# Designing a minibinder against ECs1072

The target is the ECs1072 family phage-associated protein from Escherichia.

Target sequence: MSGNIYTLYKSHCENVGKYRGIEISGVVSSVEISKVESRATLLTLLDLVLHEHRKKFGTPYNQLNGKKALVHLILMKHHWMPKQINEMKFDELLLSIQDELTLDKISVTARLSRLEITNSSL

Starting binder: DETLEELIEEIKELGDEEAMNIAKVLMKLYKYYMERNPSMSEERKKEEEKKLKEAIRYIIAEAREKRAAAAQ

This is the structural model for those sequences.
């Protein structure tokens, strides 16, 4: 199913909730809901940034699918060895590109109906 | 220049649920980014708000085209 930014965000909310052991349909504190939504928002932003990165640097030979876009972004930004990047925890990877998670692409990506969900640990 | 509130009201008047849901997520992304960058200059804040408004205007334009095509 192709998704837009709304369906992507909702998918992240569901996945983050499951990972954290929170039943969204039950009685849940406002703090726990806020944590789930904040994380889902971050992951949605990441997916948009990675989508634009694939579009800009992907080739027919290497389309930078999945985690490859994130690894490539970090490689270009920091020039760390791919082995080092692949050994980092997901939250460490996000920290290394915190300044790349911007709204510069928001007007372009708002049109998109085909966004990849990050498959990394939530 | 249109305010974010005026743009959201325009979407409400169109009655396009998909457009409204997308706009809501865009505003969540905007709030998240602004909250993570509290020391951002006022000039930079205005630029980010302008980008958000442009994205919402695009959504409105698409919703209107969809509505016009359906009315044919």
């Amino acid at each position: 199913m192709s998704g837009n930014i709304y369906t992507l965000y909702k998918s992240h909310c569901e996945n983050v909730g499951k990972y954290r052991g929170i039943e969204i349909s039950g009685v849940v504190s406002s703090v726990e809901i806020s944590k789930v939504e904040s994380r889902a928002t971050l992951l949605t932003l990441l997916d948009l940034v990675l989508h634009e990165h694939r579009k800009k640097f992907g080739t027919p030979y290497n389309q930078l699918n999945g985690k490859k876009a994130l690894v490539h972004l970090i490689l270009m930004k920091h020039h760390w060895m791919p082995k080092q990047i692949n050994e980092m925890k997901f939250d460490e990877l996000l920290l290394s590109i915190q300044d790349e998670l911007t709204l510069d692409k928001i007007s372009v990506t708002a049109r998109l109906s085909r966004l990849e969900i990050t498959n990394s640990s939530l | 220049d249109e305010t974010l509130e005026e743009l959201i009201e325009e979407i409400k008047e169109l009655g396009d649920e998909e457009a409204m849901n997308i706009a809501k997520v865009l505003m969540k992304l905007y709030k998240y980014y602004m909250e993570r960058n509290p020391s951002m200059s006022e000039e930079r804040k205005k630029e980010e708000e302008k980008k958000l408004k442009e994205a919402i205007r695009y959504i409105i334009a698409e919703a209107r085209e969809k509505r016009a095509a359906a009315a044919q």

Nothing here was measured: all structures and effects on binding are computational predictions.

## The binder's second and third helices

Binder Ile22, in the second helix, rests against target Asn4 and Ile5. Does mutating Ile22 to Phe compromise recognition of the target? Yes, predicted recognition suffers badly. The candidate has no reliable bound pose, perhaps because a rigid ring cannot fit where isoleucine does. The starting binder remains the reference.

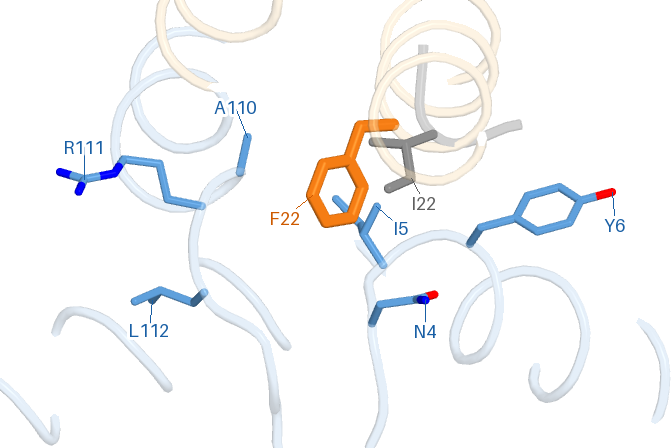
Ile22 to Phe near target Asn4, Ile5 and Arg111, with the old side chain gray, the new one orange and target residues blue. Each close-up shows one of several predicted models, with close polar atoms joined by dashes; the text follows the consensus of the predictions, so the two can differ.

In the binder's third helix, Glu48 lies near the like charge of target Asp104, Lys51 forms a salt bridge with that aspartate, and Glu54 has no steady partner. With Glu48 to Gln, Lys51 to Val and Glu54 to Arg, is the candidate a tighter or a looser binder? Tighter, by prediction, and it becomes the reference, carrying all three mutations forward. Gln48 hydrogen-bonds to target Thr102 and Asp104, Val51 packs against target Leu103 and Asp104, and Arg54 grazes target Val108. Relieving repulsion and covering a leucine plausibly outweigh the lost salt bridge, though no single mutation can take the credit.

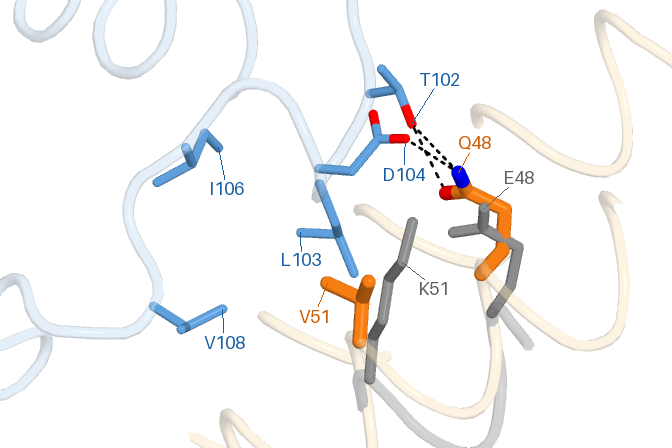
Glu48 to Gln and Lys51 to Val beside target Thr102, Leu103 and Asp104.

## Along the target's helices

Binder Tyr32 lies against target Thr41 and Leu42. Does Tyr32 to Ala leave affinity intact? No, predicted affinity drops sharply. Alanine hardly reaches Thr41 and gives up Leu42, suggesting that this surface needs a large side chain to cover it.

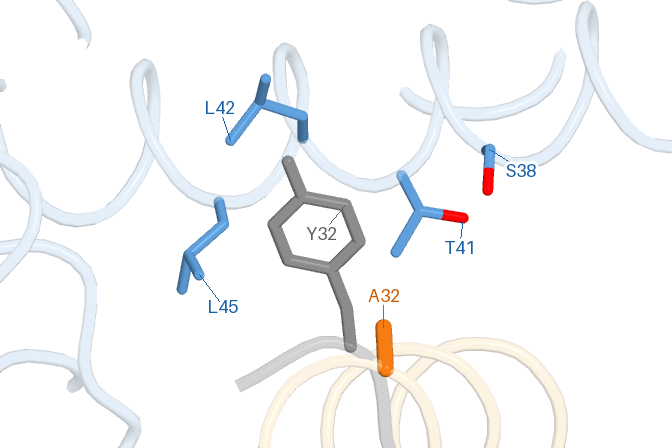
Tyr32 to Ala opposite target Thr41, Leu42 and Leu45.

Binder Leu29 packs against target Thr44, Leu45 and Leu103. Binder Leu52 also touches Leu103, while Ala55 just brushes target Leu112. Do Leu29 to Ile, Leu52 to Tyr and Ala55 to Tyr together compromise recognition? Yes, modelled recognition weakens. Ile29 trades target Thr44 for Thr41, Tyr52 stays on Leu103, and Tyr55 hydrogen-bonds to that leucine's backbone, but binder Val51 loses hold of it. Crowding around Leu103 is one possible explanation, with the individual effects unresolved.

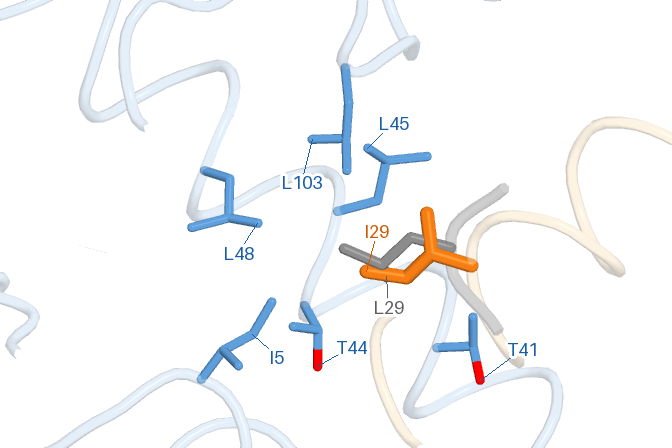
Leu29 to Ile among target Thr41, Thr44, Leu45 and Leu103.

## Around target Gln98

Binder Asn37, in a loop, only skims target Gln98. Relative to the reference, is the Asn37 to Gln candidate tighter or looser? Looser, the prediction says. Gln37 finds no steady partner, and binder Leu29 and Gln48 lose their contacts with target Leu103 and Thr102, respectively. So faint an original contact hardly explains this; the loop's shape may matter.

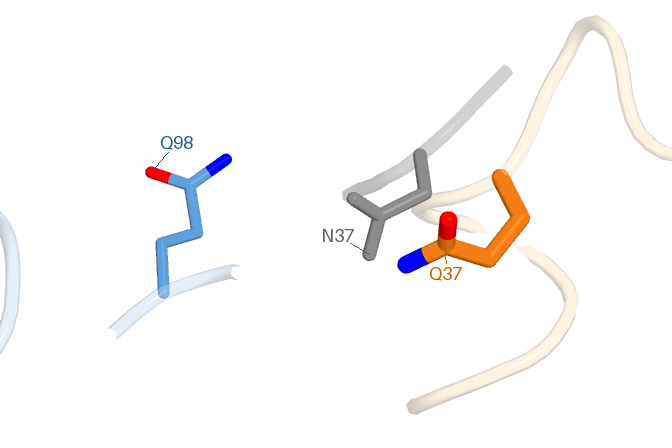
Asn37 to Gln near target Gln98.

Next door, binder Arg36 hydrogen-bonds through its backbone to target Gln98. Does affinity survive Arg36 to Tyr? No, computed affinity falls steeply. Tyr36 makes only glancing contact with Gln98, and the backbone bond is gone. The bulky ring may keep this end of the second helix from settling against the target.

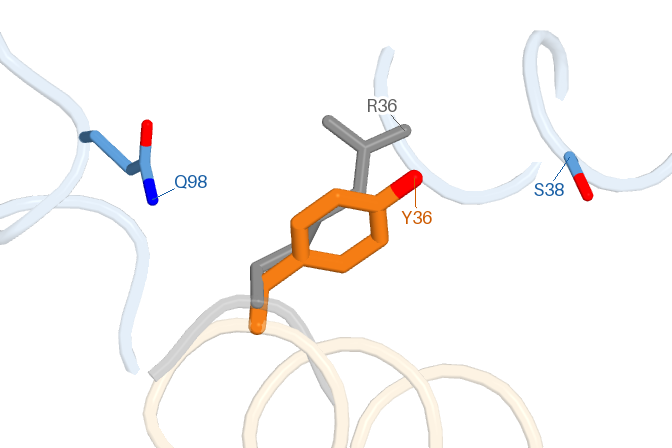
Arg36 to Tyr with target Ser38 and Gln98.

Binder Ala55 and Glu62 barely reach target Leu112 and Arg111, respectively. If Arg36 to Tyr, at the Gln98 contact, is combined with Ala55 to Tyr and Glu62 to Val, is recognition compromised? No, predicted recognition is about the same, and the reference stays. Tyr36 still only grazes Gln98, and Val62 has no steady contact. Tyr55, however, hydrogen-bonds to the backbone of target Leu103 and Ile106 and packs against both, as well as Val108. The added pair apparently offsets the cost of Tyr36, and the contacts point to Tyr55 without isolating it.

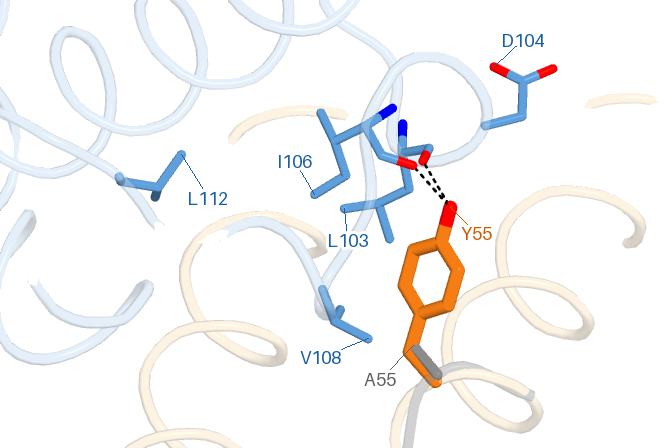
Ala55 to Tyr beside target Leu103, Ile106 and Val108.

## The target's N-terminal patch and its neighbors

Binder Val25 nestles against target Ile5, Tyr6 and Tyr9, Gln48 bonds to target Thr102 and Asp104, and binder Ile59 touches target Leu112. Do Val25 to Ala, Gln48 to Phe and Ile59 to Val make a tighter or a looser binder? Far looser in the model, with no dependable pose. Trimming two hydrophobic side chains while removing a hydrogen-bonding amide probably takes away too much, but we cannot apportion the damage.

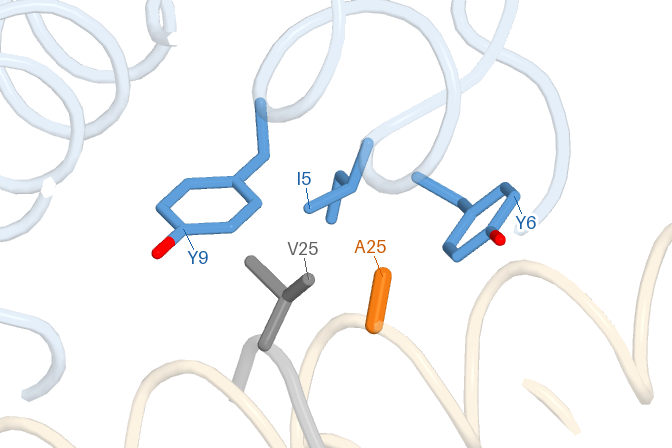
Val25 to Ala facing target Ile5, Tyr6 and Tyr9.

Return to binder Ile22, on target Asn4 and Ile5. Does Ile22 to Arg leave affinity intact? No, predicted affinity drops. Arg22 keeps both neighbors and adds a hydrogen bond to the backbone of target Ala110, yet binder Leu29 slips off target Leu103. The site seems to prefer a compact hydrophobic group, with flexible arginine accommodated more easily than phenylalanine.

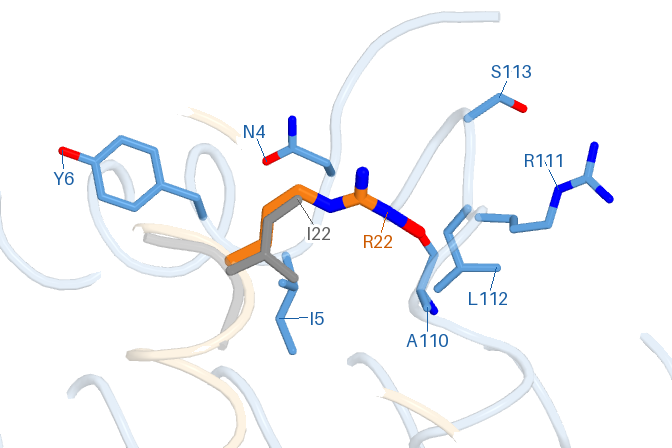
Ile22 to Arg near target Asn4, Ile5 and Ala110.

Binder Leu26 touches target Ile5, Arg44 forms a salt bridge with target Asp104, and binder Tyr58 lies on target Thr109. Do Leu26 to Gln, Arg44 to Tyr and Tyr58 to Ala compromise recognition? Yes, severely, according to the prediction. Gln26 leaves Ile5 to bond with target Arg111, Tyr44 hydrogen-bonds to Asp104, and Ala58 scarcely touches target Leu112. The new polar contacts may be poor compensation for lost packing, although the three mutations are not separated.

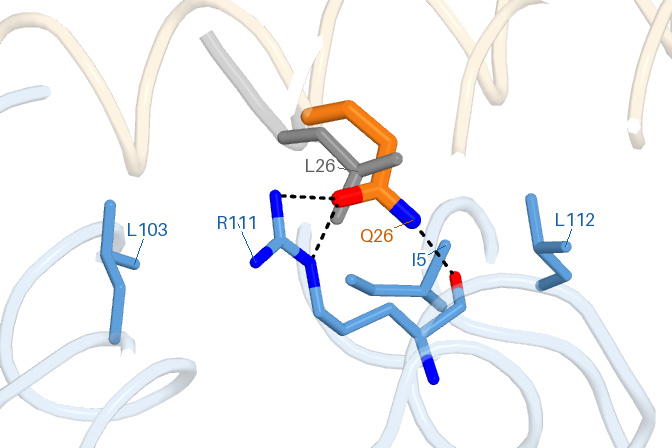
Leu26 to Gln near target Ile5 and Arg111.

Binder Ile22 and Val25 together cover target Asn4, Ile5, Tyr6 and Tyr9, while binder Arg54 grazes target Val108. Is a candidate with Ile22 to Val, Val25 to Ala and Arg54 to Gln tighter or looser than the reference? Its predicted binding is much looser. Val22 keeps isoleucine's partners, but Ala25 no longer reaches Tyr9 and Gln54 has no steady contact. Both candidates with Ala25 fare very poorly, which suggests that valine's bulk matters, though neither tests it alone.

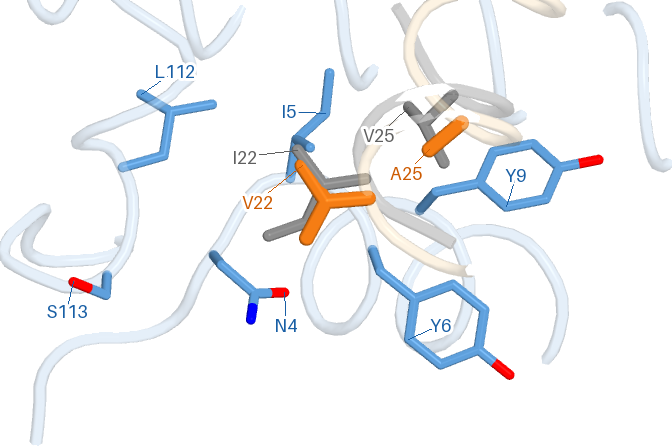
Ile22 to Val and Val25 to Ala against target Asn4, Ile5, Tyr6 and Tyr9.

## Aromatic packing and the target's 106–109 loop

Consider binder Tyr32 again, on target Thr41 and Leu42. Is affinity intact after Tyr32 to Phe? No, it is predicted to fall, though less than with alanine. Phe32 keeps both contacts, so the ring probably does much of the work. The hydroxyl appears to help too, but no hydrogen bond to the target explains why.

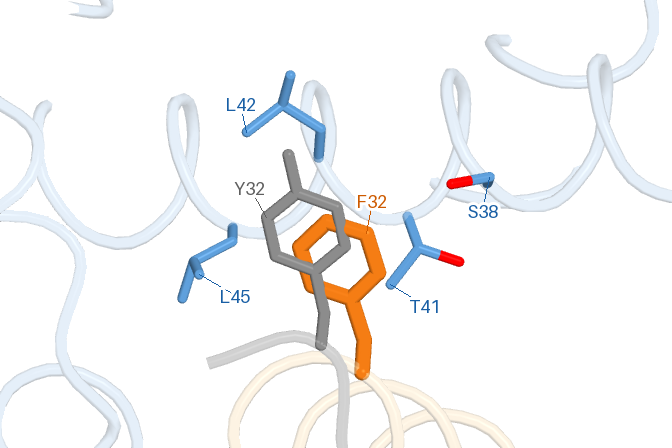
Tyr32 to Phe opposite target Ser38, Thr41 and Leu42.

Binder Ala55 offers only a faint touch on target Leu112. Does Ala55 to His compromise recognition? No, predicted recognition improves, and this candidate becomes the reference. His55 hydrogen-bonds to the backbone of target Leu103 and Ile106 and packs against Ile106 and Val108. Elsewhere, binder Ile22 and Ile59 gain contact with target Arg111. A polar ring likely suits this spot because it both fills space and satisfies exposed backbone groups, much as Tyr55 does alongside Tyr36 and Val62.

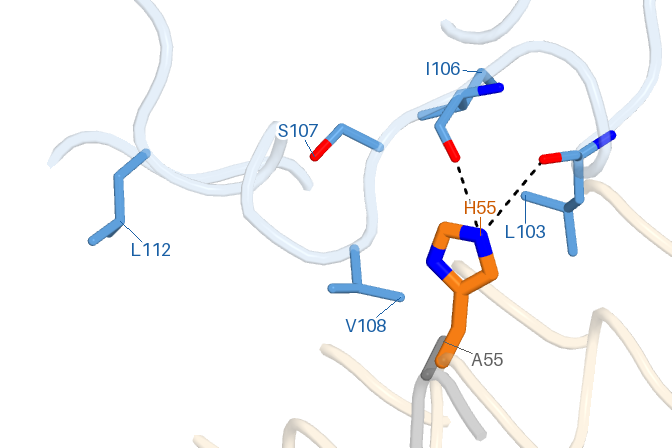
Ala55 to His beside target Leu103, Ile106 and Val108.

## The binder's loop and its flanks

Binder Met40 sits in the loop with no steady target contact. Relative to the new reference, is the Met40 to Phe candidate tighter or looser? Looser, as computed. Phe40 has no steady contact either, but binder Arg36 loses its backbone bond to target Gln98. The effect is presumably indirect, perhaps through the loop's conformation.

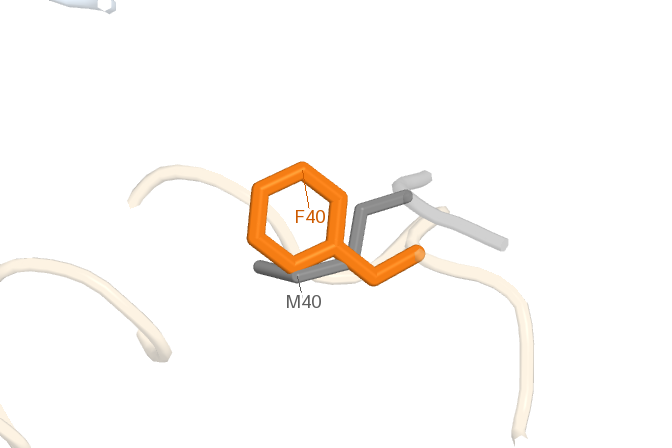
Met40 to Phe, with no target residue close enough to be drawn.

Binder Arg44 pairs with the negative charge of target Asp104. Does Arg44 to Lys leave affinity intact? Yes, predicted affinity is essentially unchanged, and the reference keeps its arginine. Lys44 makes no steady contact, so this salt bridge appears dispensable, at least while the positive charge remains.

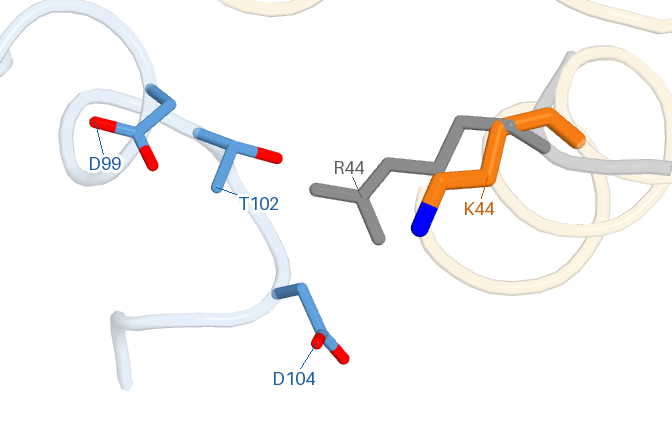
Arg44 to Lys near target Asp99, Thr102 and Asp104.

Binder Arg36 now engages target Gln98 through both its backbone and its side chain. Does reversing the charge, Arg36 to Glu, compromise recognition? No, modelled recognition is about level, and the reference stands. Glu36 loses the side-chain contacts but keeps the backbone hydrogen bond that Tyr36 forfeits. That bond may therefore matter more than the charge.

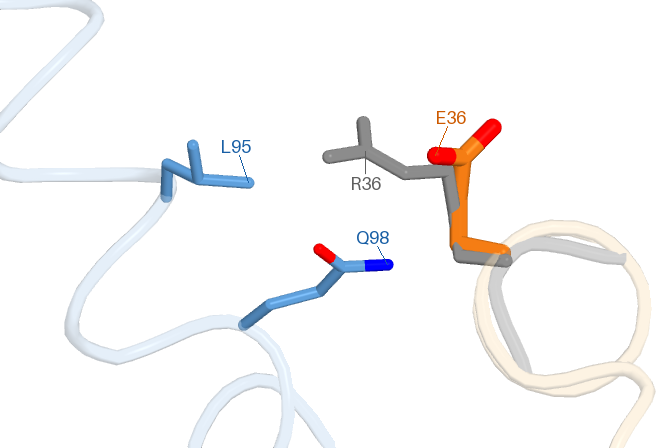
Arg36 to Glu near target Leu95 and Gln98.

## What the target asks of a binder

The best design carries Glu48 to Gln, Lys51 to Val, Glu54 to Arg and Ala55 to His. It is predicted to bind far better than the starting binder, with a confidently modelled interface.

Final binder: DETLEELIEEIKELGDEEAMNIAKVLMKLYKYYMERNPSMSEERKKEQEKVLKRHIRYIIAEAREKRAAAAQ

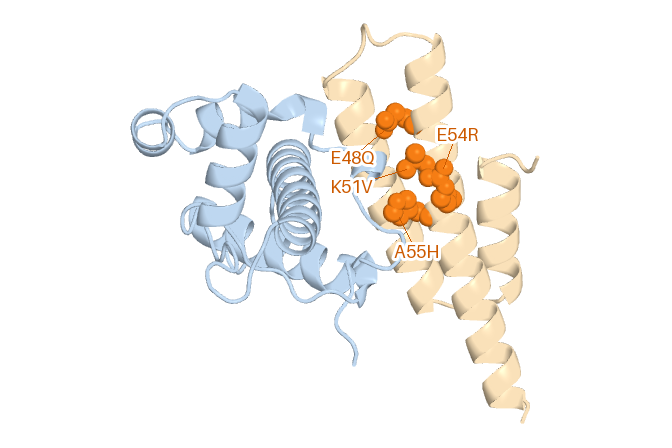
The whole final complex, with the target pale blue, the binder pale orange and the side chains that differ from the start as orange spheres.

On the binder's second helix, the predictions favor aliphatic side chains at 22, 25, 26 and 29, covering the target's Ile5, Tyr6, Tyr9 and Leu45, although only position 22 is tested alone. Position 32 does best with tyrosine over target Thr41 and Leu42. Position 36 accepts a flexible side chain of either charge, with its backbone bonded to target Gln98.

On the third helix, they favor the combination of a neutral amide at 48, facing target Thr102 and Asp104, and valine at 51, against target Leu103. The clearest single gain is histidine at 55, a ring that bonds to the target's backbone and packs on its Ile106 and Val108.

They disfavor phenylalanine or arginine at 22, alanine at 32, tyrosine at 36 on its own, and combinations that shrink the hydrophobic contacts. Binder loop residues Asn37 and Met40 also seem best left alone, even though they hardly touch the target.